Sequence changes in a minibinder against a flavin reductase-like protein

The target was a flavin reductase-like domain-containing protein from Flavobacteriaceae.

Target sequence: MCITQEQFKEGMQQLAAAVTIIATAHNGQRSGLTATAVCSVSDSPPTLLVCVNKNAFAHDQILAAKRFSVNVLSKRQVEVSNAFAGRYEDPSEKFKTGDWQDNAQGIPVLQGALVQWSCALTQVVEQGSHSVFFGQVEAVAMADDAPLLYGQKSYKTLSAL

Starting binder sequence: SPWEVRAVPEDDPEVRAALERIADSVGGDRDALAAALEENNFGVVKVEEDSVIAVLLDPDGFDIQERPEYRLRRR

All structures and binding outcomes described here were computed predictions, and none was measured.

Trial 1. F62Y added a hydroxyl to binder Phe62, a loop residue that lay against target Phe8, Met12, Ala37 and His130. Predicted binding was unchanged, and the starting design remained the current lead. Tyr62 could not be placed reliably, so no structural explanation could be drawn.

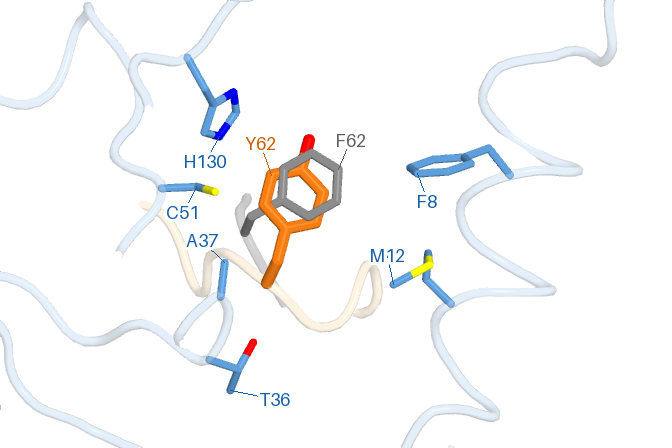
F62Y beside target Phe8, Met12, Ala37 and His130, with the old side chain in gray, the new one in orange and target residues in blue. In every panel, a dashed line is a polar contact in that particular model; the discussion ignores those that don't recur across predictions.

Trial 2. F62I replaced the same ring, with its four target neighbors, by a branched aliphatic side chain. This made no difference to predicted binding and was not retained. Ile62 still touched target Phe8 and His130, though not Met12 or Ala37, suggesting that partial coverage of this largely nonpolar patch was enough.

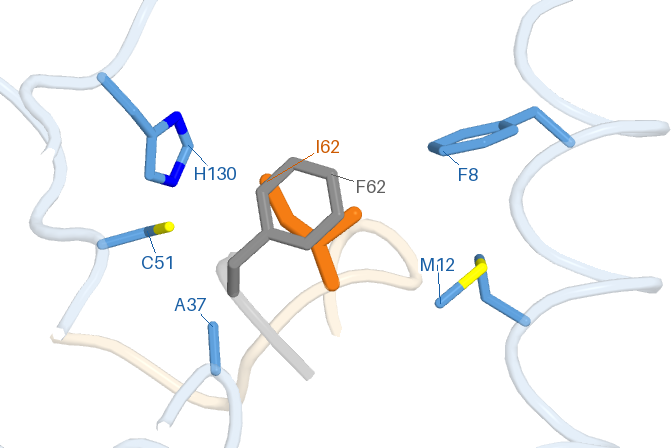
F62I with target Phe8, Met12, Ala37 and His130.

Trial 3. E69P changed a binder loop glutamate that rested on target Gly86 and Tyr88. Predicted binding improved, and the variant became the current lead. Pro69 only grazed target Arg87 and Tyr88. Elsewhere, binder Asp60 gained a salt bridge to target Lys9, while binder Glu66 left target Ala56. Because proline restricts the backbone, the benefit may have come from a stiffer loop.

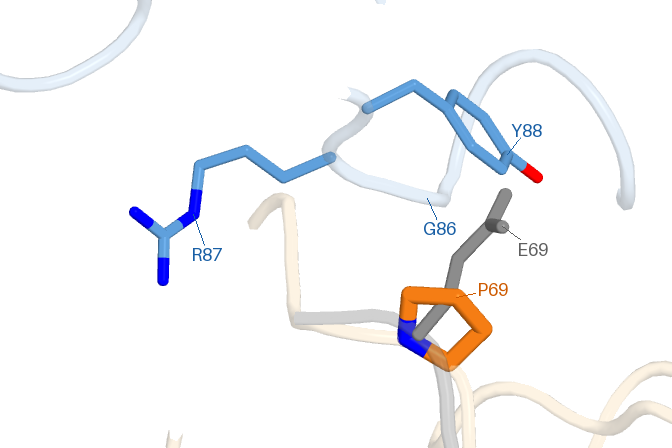
E69P with target Gly86, Arg87 and Tyr88.

Trial 4. F62M substituted flexible methionine for binder Phe62, which in the current lead contacted target Phe8 and Ala37. Predicted binding stayed level, and the lead was kept. Met62 settled against target Cys51 and His130. Binder Glu66 replaced Glu10 as the salt-bridge partner of target Arg87, and the bridge to target Lys9 was lost. The site appeared to accept varied hydrophobic shapes.

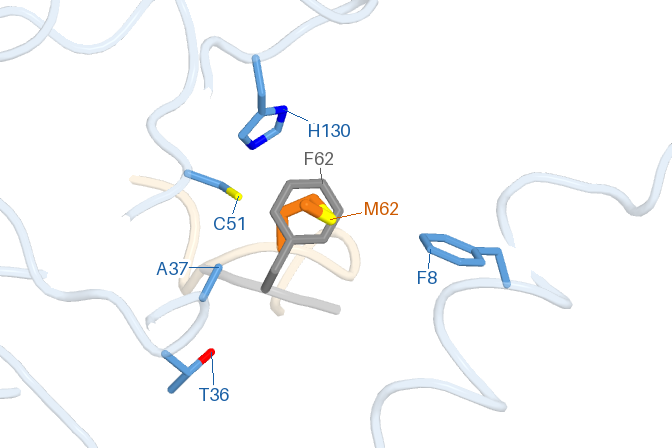
F62M with target Phe8, Ala37, Cys51 and His130.

Trial 5. E49D/I64F altered two binder loop residues: Glu49, which had no persistent target contact, and Ile64, which touched target Thr34 and Ala85. The pair improved predicted binding and was carried forward. Asp49 also stayed clear of the target. Phe64 kept the isoleucine's contacts, reached target Tyr150 and Tyr155, and formed a backbone hydrogen bond with Thr34. Binder Phe62 gained a backbone bond to target Thr36. A larger ring meeting the two tyrosines was a plausible cause, although the changes were not tested separately.

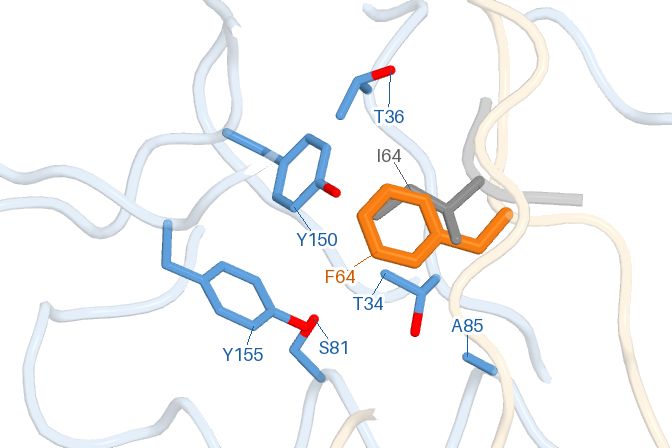
I64F with target Thr34, Ala85, Tyr150 and Tyr155.

Trial 6. Q65L/E66Y changed adjacent binder loop residues. Gln65 had brushed target Lys9 and Ala85, while Glu66 lay against target Gly86 and Arg87, hydrogen-bonded to Arg87 and formed a salt bridge with Lys94. Predicted binding was greatly reduced, and both changes were discarded. Leu65 skimmed Ala85, Tyr66 touched only target Asn53, and binder Arg67 lost its backbone bond to Ala85. A bulky neutral ring was probably a poor substitute for an acid in this basic region, though Q65L may have contributed.

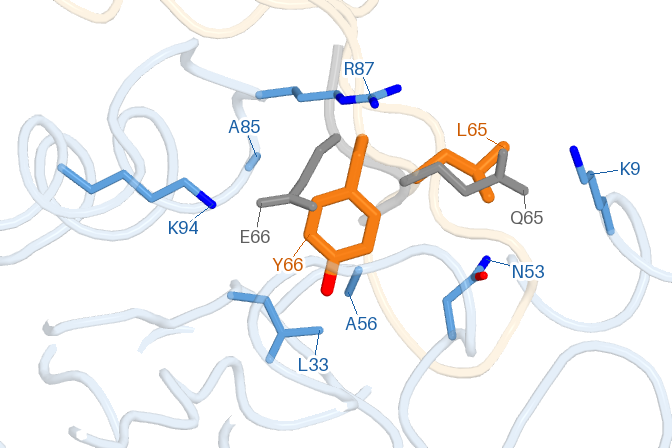
Q65L/E66Y with target Lys9, Asn53, Ala85, Arg87 and Lys94.

Trial 7. P68Q/P69D replaced binder Pro68, at the edge of target Arg87, and Pro69, which now rested on target Tyr88. The result was reduced predicted binding, so the prolines stayed. Gln68 and Asp69 made only glancing contact with that target loop. As in trial 3, an acid at position 69 fared less well than proline, consistent with a role for rigidity, but the effect of P68Q could not be separated.

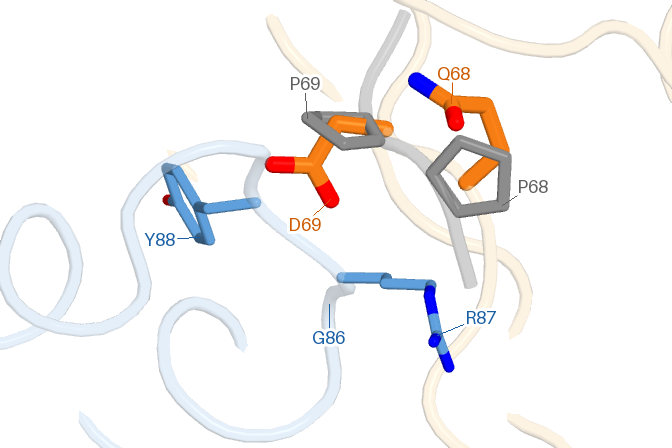
P68Q/P69D with target Gly86, Arg87 and Tyr88.

Trial 8. G61N/F64Q placed amides at two binder loop positions. Gly61 had lightly touched target Met12, Thr36 and Ala37, and Phe64 lay against target Thr34, Ala85, Tyr150 and Tyr155. Predicted binding was reduced, and the lead stood. Asn61 hydrogen-bonded to Thr36, Gln64 moved to target His130, and binder Phe62 lost its backbone bonds to Thr36 and Ala37. Removal of the ring, loss of glycine's flexibility, or both may have rearranged the loop.

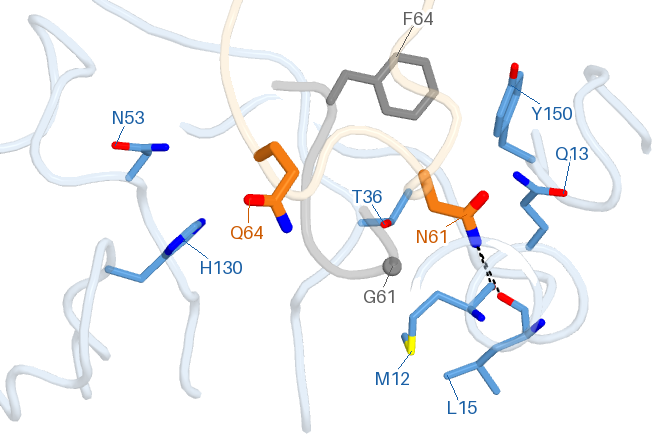
G61N/F64Q with target Met12, Thr36, His130 and Tyr150, the old binder overlaid on the new pose.

Trial 9. F64H put a smaller, polar ring in place of binder Phe64, the residue spanning target Thr34, Ala85, Tyr150 and Tyr155. It reduced predicted binding and was dropped. The binder shifted, with His64 lying along target Ala35, Thr36 and Ala37 and hydrogen-bonding to Thr36, Ala37, Asn53 and His130. Binder Phe62 again lost its backbone bonds. The new polar contacts apparently did not compensate for leaving the tyrosines, so aromaticity alone seemed insufficient.

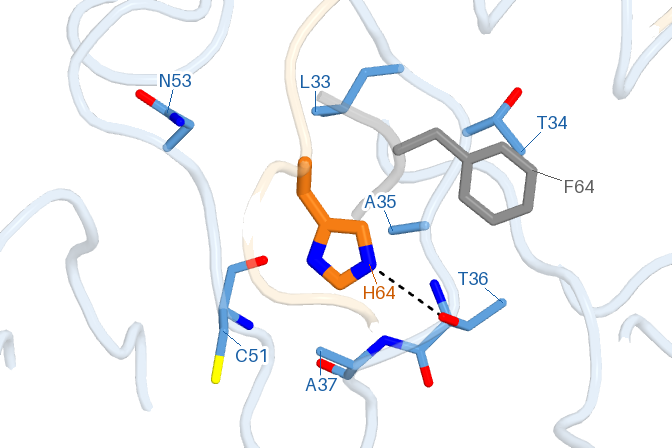
F64H with target Thr34, Ala35, Thr36, Ala37 and Asn53, the old binder overlaid on the new pose.

Trial 10. P9L/P13E changed binder Pro9, a loop residue touching target Glu89, and Pro13, in the first helix and without lasting target contact. With predicted binding improved, this variant became the current lead. Leu9 lay against target Arg87 and Tyr88, Glu13 remained outside the interface, and binder Val55 lost contact with target Gly86. Leucine may have covered the nonpolar parts of the arginine and tyrosine, but an effect of P13E on the helix was also possible.

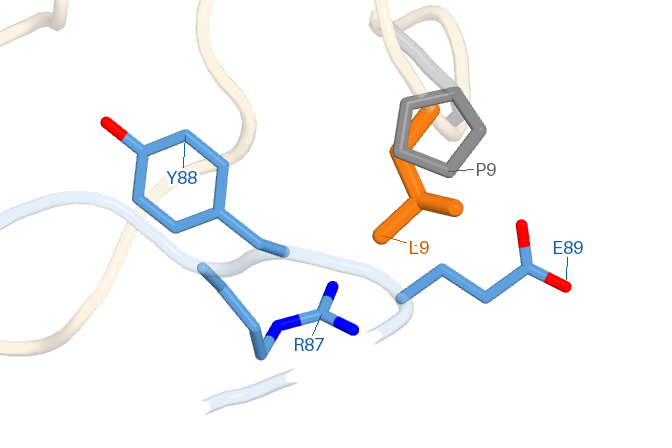
P9L with target Arg87, Tyr88 and Glu89.

Trial 11. F64M exchanged the binder ring that contacted target Thr34, Ala85, Tyr150 and Tyr155 for a flexible nonpolar chain. Predicted binding was reduced, and phenylalanine was retained. Met64 reached Thr34 and Tyr150 but neither Ala85 nor Tyr155, and the backbone bond to Thr34 was absent. Together with the isoleucine, glutamine and histidine variants, this suggested that the site preferred a broad, nonpolar ring.

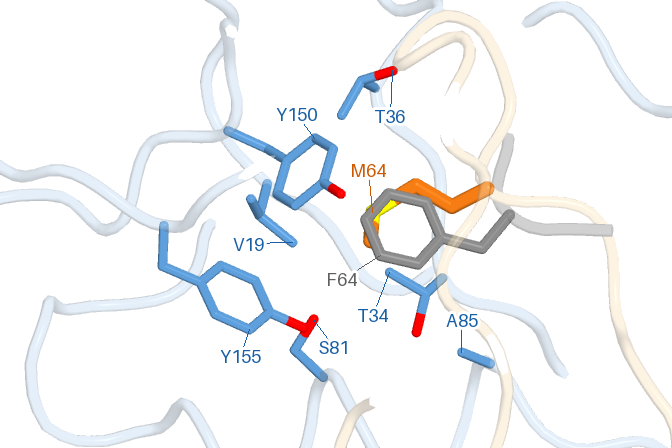
F64M with target Thr34, Ala85, Tyr150 and Tyr155.

Trial 12. V55L/E66M changed binder Val55, a third-strand residue loosely touching target Asn82, Ala85 and Gly86, and Glu66, which met target Gly86 and Arg87 and paired with Lys94. The combination reduced predicted binding and was set aside. Leu55 pressed on Ala85, and Met66 contacted target Asn53, Asn55, Ala56 and Arg87. The salt bridge disappeared, as did the backbone bonds from binder Phe62 to target Thr36 and Ala37. Added nonpolar contact may not have offset these losses, though neither change was isolated.

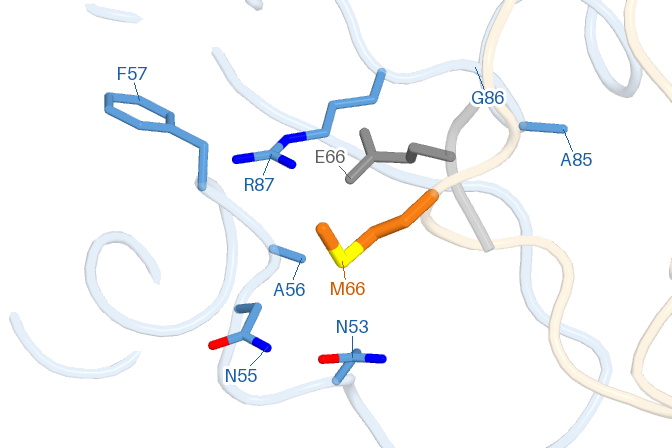
E66M with target Asn53, Asn55, Ala56 and Arg87.

Trial 13. E4R reversed the charge of binder Glu4, a first-strand residue with no steady target contact. Predicted binding was improved, and the change was carried forward. Arg4 did not engage the target either. Binder Asp60 came to rest on target Lys9, while binder Glu66 traded target Gly86 for Leu33 and gained a backbone bond to Ala85. Any effect was presumably indirect, and the contacts did not reveal its route.

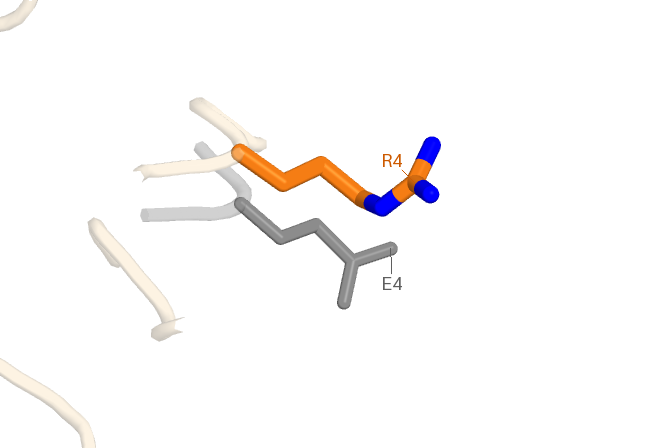
E4R, with no target residue close enough to be drawn.

Trial 14. F64M/E66Y altered binder Phe64, seated against target Thr34, Ala85, Tyr150 and Tyr155, and Glu66, which touched target Leu33, made backbone bonds with Ala85 and Arg87, and paired with Lys94. A large reduction in predicted binding followed, and the lead was kept. Both positions left their sites: Met64 only grazed target Met12, Ala37, Cys51 and His130, and Tyr66 lay against target Lys9. The drop exceeded that for F64M alone on an earlier lead, suggesting an added cost from replacing the glutamate.

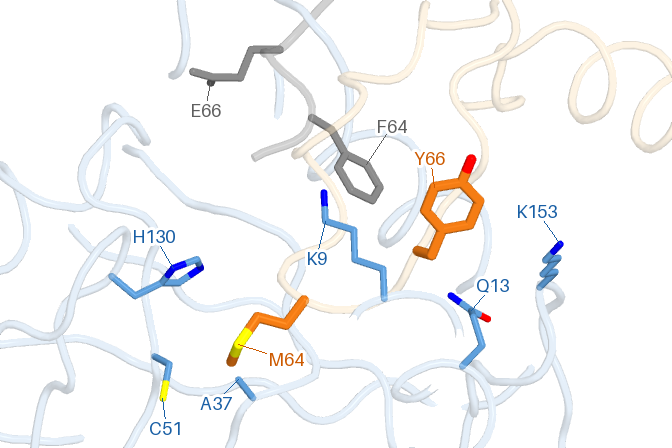
F64M/E66Y with target Lys9, Ala37, Cys51 and His130, the old binder overlaid on the new pose.

Trial 15. G43L added a side chain at binder Gly43, in the second strand and just within reach of target Asn82. Predicted binding was sharply reduced, so glycine stayed. Leu43 contacted target Tyr155, while binder Val45, Val55 and Leu57 lost their respective contacts with target Ala83, Ala85 and Tyr155. The added bulk probably kept the binder's strands from seating against the target helix.

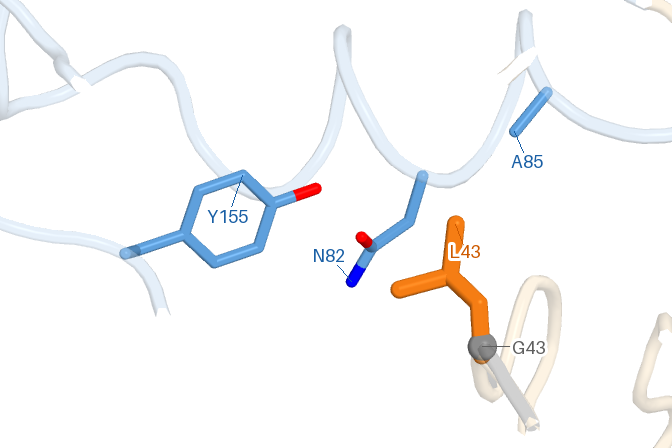
G43L with target Asn82, Ala85 and Tyr155, the old binder overlaid on the new pose.

Trial 16. E66D shortened binder Glu66, which contacted target Leu33, Ala85, Arg87 and Lys94, by one methylene. Predicted binding was greatly reduced, and the change was not kept. Asp66 preserved the Lys94 salt bridge and still touched Arg87, but lost Leu33 and the backbone bonds to Ala85 and Arg87. Binder Asp58 also lost its salt bridge to target Lys9. Charge alone thus seemed inadequate, and glutamate's length may have allowed ion pairing and backbone bonding at once.

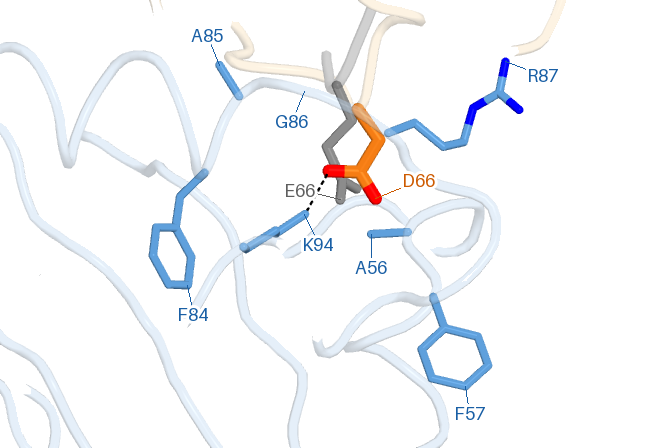
E66D with target Ala85, Gly86, Arg87 and Lys94.

Trial 17. V44N introduced an amide at binder Val44, a second-strand residue whose backbone hydrogen-bonded to target Asn82. This strongly reduced predicted binding, leaving the lead in place. Asn44 kept that bond, but binder Phe64 lost target Tyr155, and binder Glu66 lost its backbone bonds to target Ala85 and Arg87. The local contact did not explain the drop. Asparagine suits strands less well than valine and may have unsettled the binder's sheet.

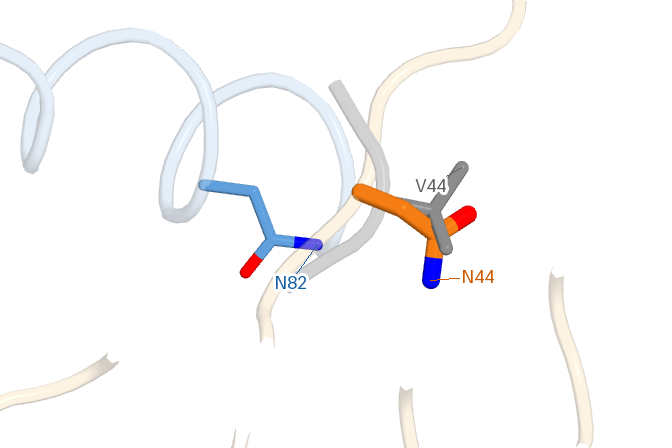
V44N with target Asn82.

Trial 18. D58P replaced binder Asp58, a loop residue that formed a salt bridge with target Lys9. Predicted binding was much reduced, and aspartate was retained. Pro58 touched and hydrogen-bonded to target Tyr150, which binder Pro59 no longer reached. The backbone bond from binder Phe62 to target Thr36 and the salt bridge from binder Glu10 to target Arg87 were also lost. Proline probably both removed a useful charge and distorted the loop.

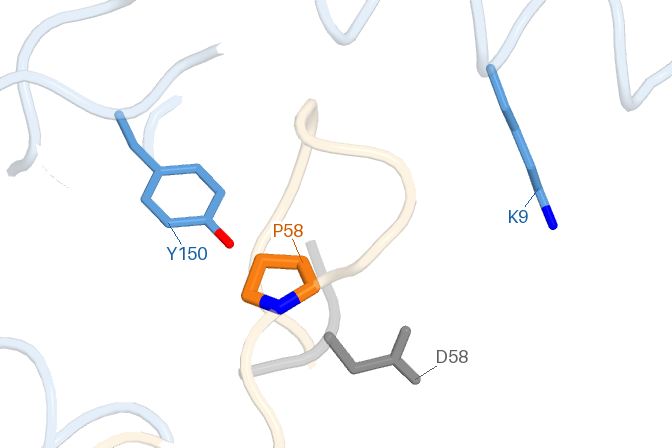
D58P with target Lys9 and Tyr150.

The best design was the lead from trial 13, carrying E4R/P9L/P13E/E49D/I64F/E69P. Its predicted binding was greatly improved over the start, and its interface was modelled with confidence.

Final binder sequence: SPWRVRAVLEDDEEVRAALERIADSVGGDRDALAAALEENNFGVVKVEDDSVIAVLLDPDGFDFQERPPYRLRRR

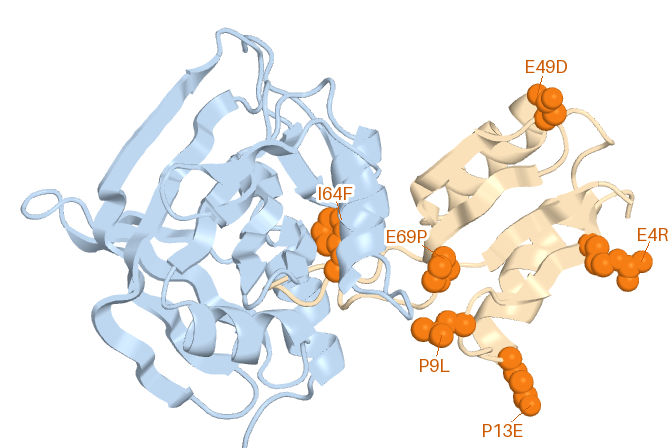
The final complex, with the target in pale blue, the binder in pale orange and side chains that differ from the start as orange spheres.

Overall, the predictions favored an interface carried by the binder loop from position 57 to 69. They preferred phenylalanine at 64, against target Thr34, Ala85, Tyr150 and Tyr155, and glutamate at 66, pairing with target Lys94 while the backbone of binder residues 66 and 67 bonded to target Ala85 and Arg87. Binder position 62, near target Phe8 and His130, tolerated tyrosine, isoleucine and methionine in early designs. Aspartate at 58, opposite target Lys9, and proline at 69, beside target Tyr88, were also favored, as was leucine at 9, with the caveat that it arrived alongside P13E. Near target Asn82, the binder's strand fared best with Gly43 and Val44. The changes predicted to be worth avoiding were polar or flexible side chains at 64, a shorter acid or neutral residue at 66, proline at 58, bulk at 43 and asparagine at 44.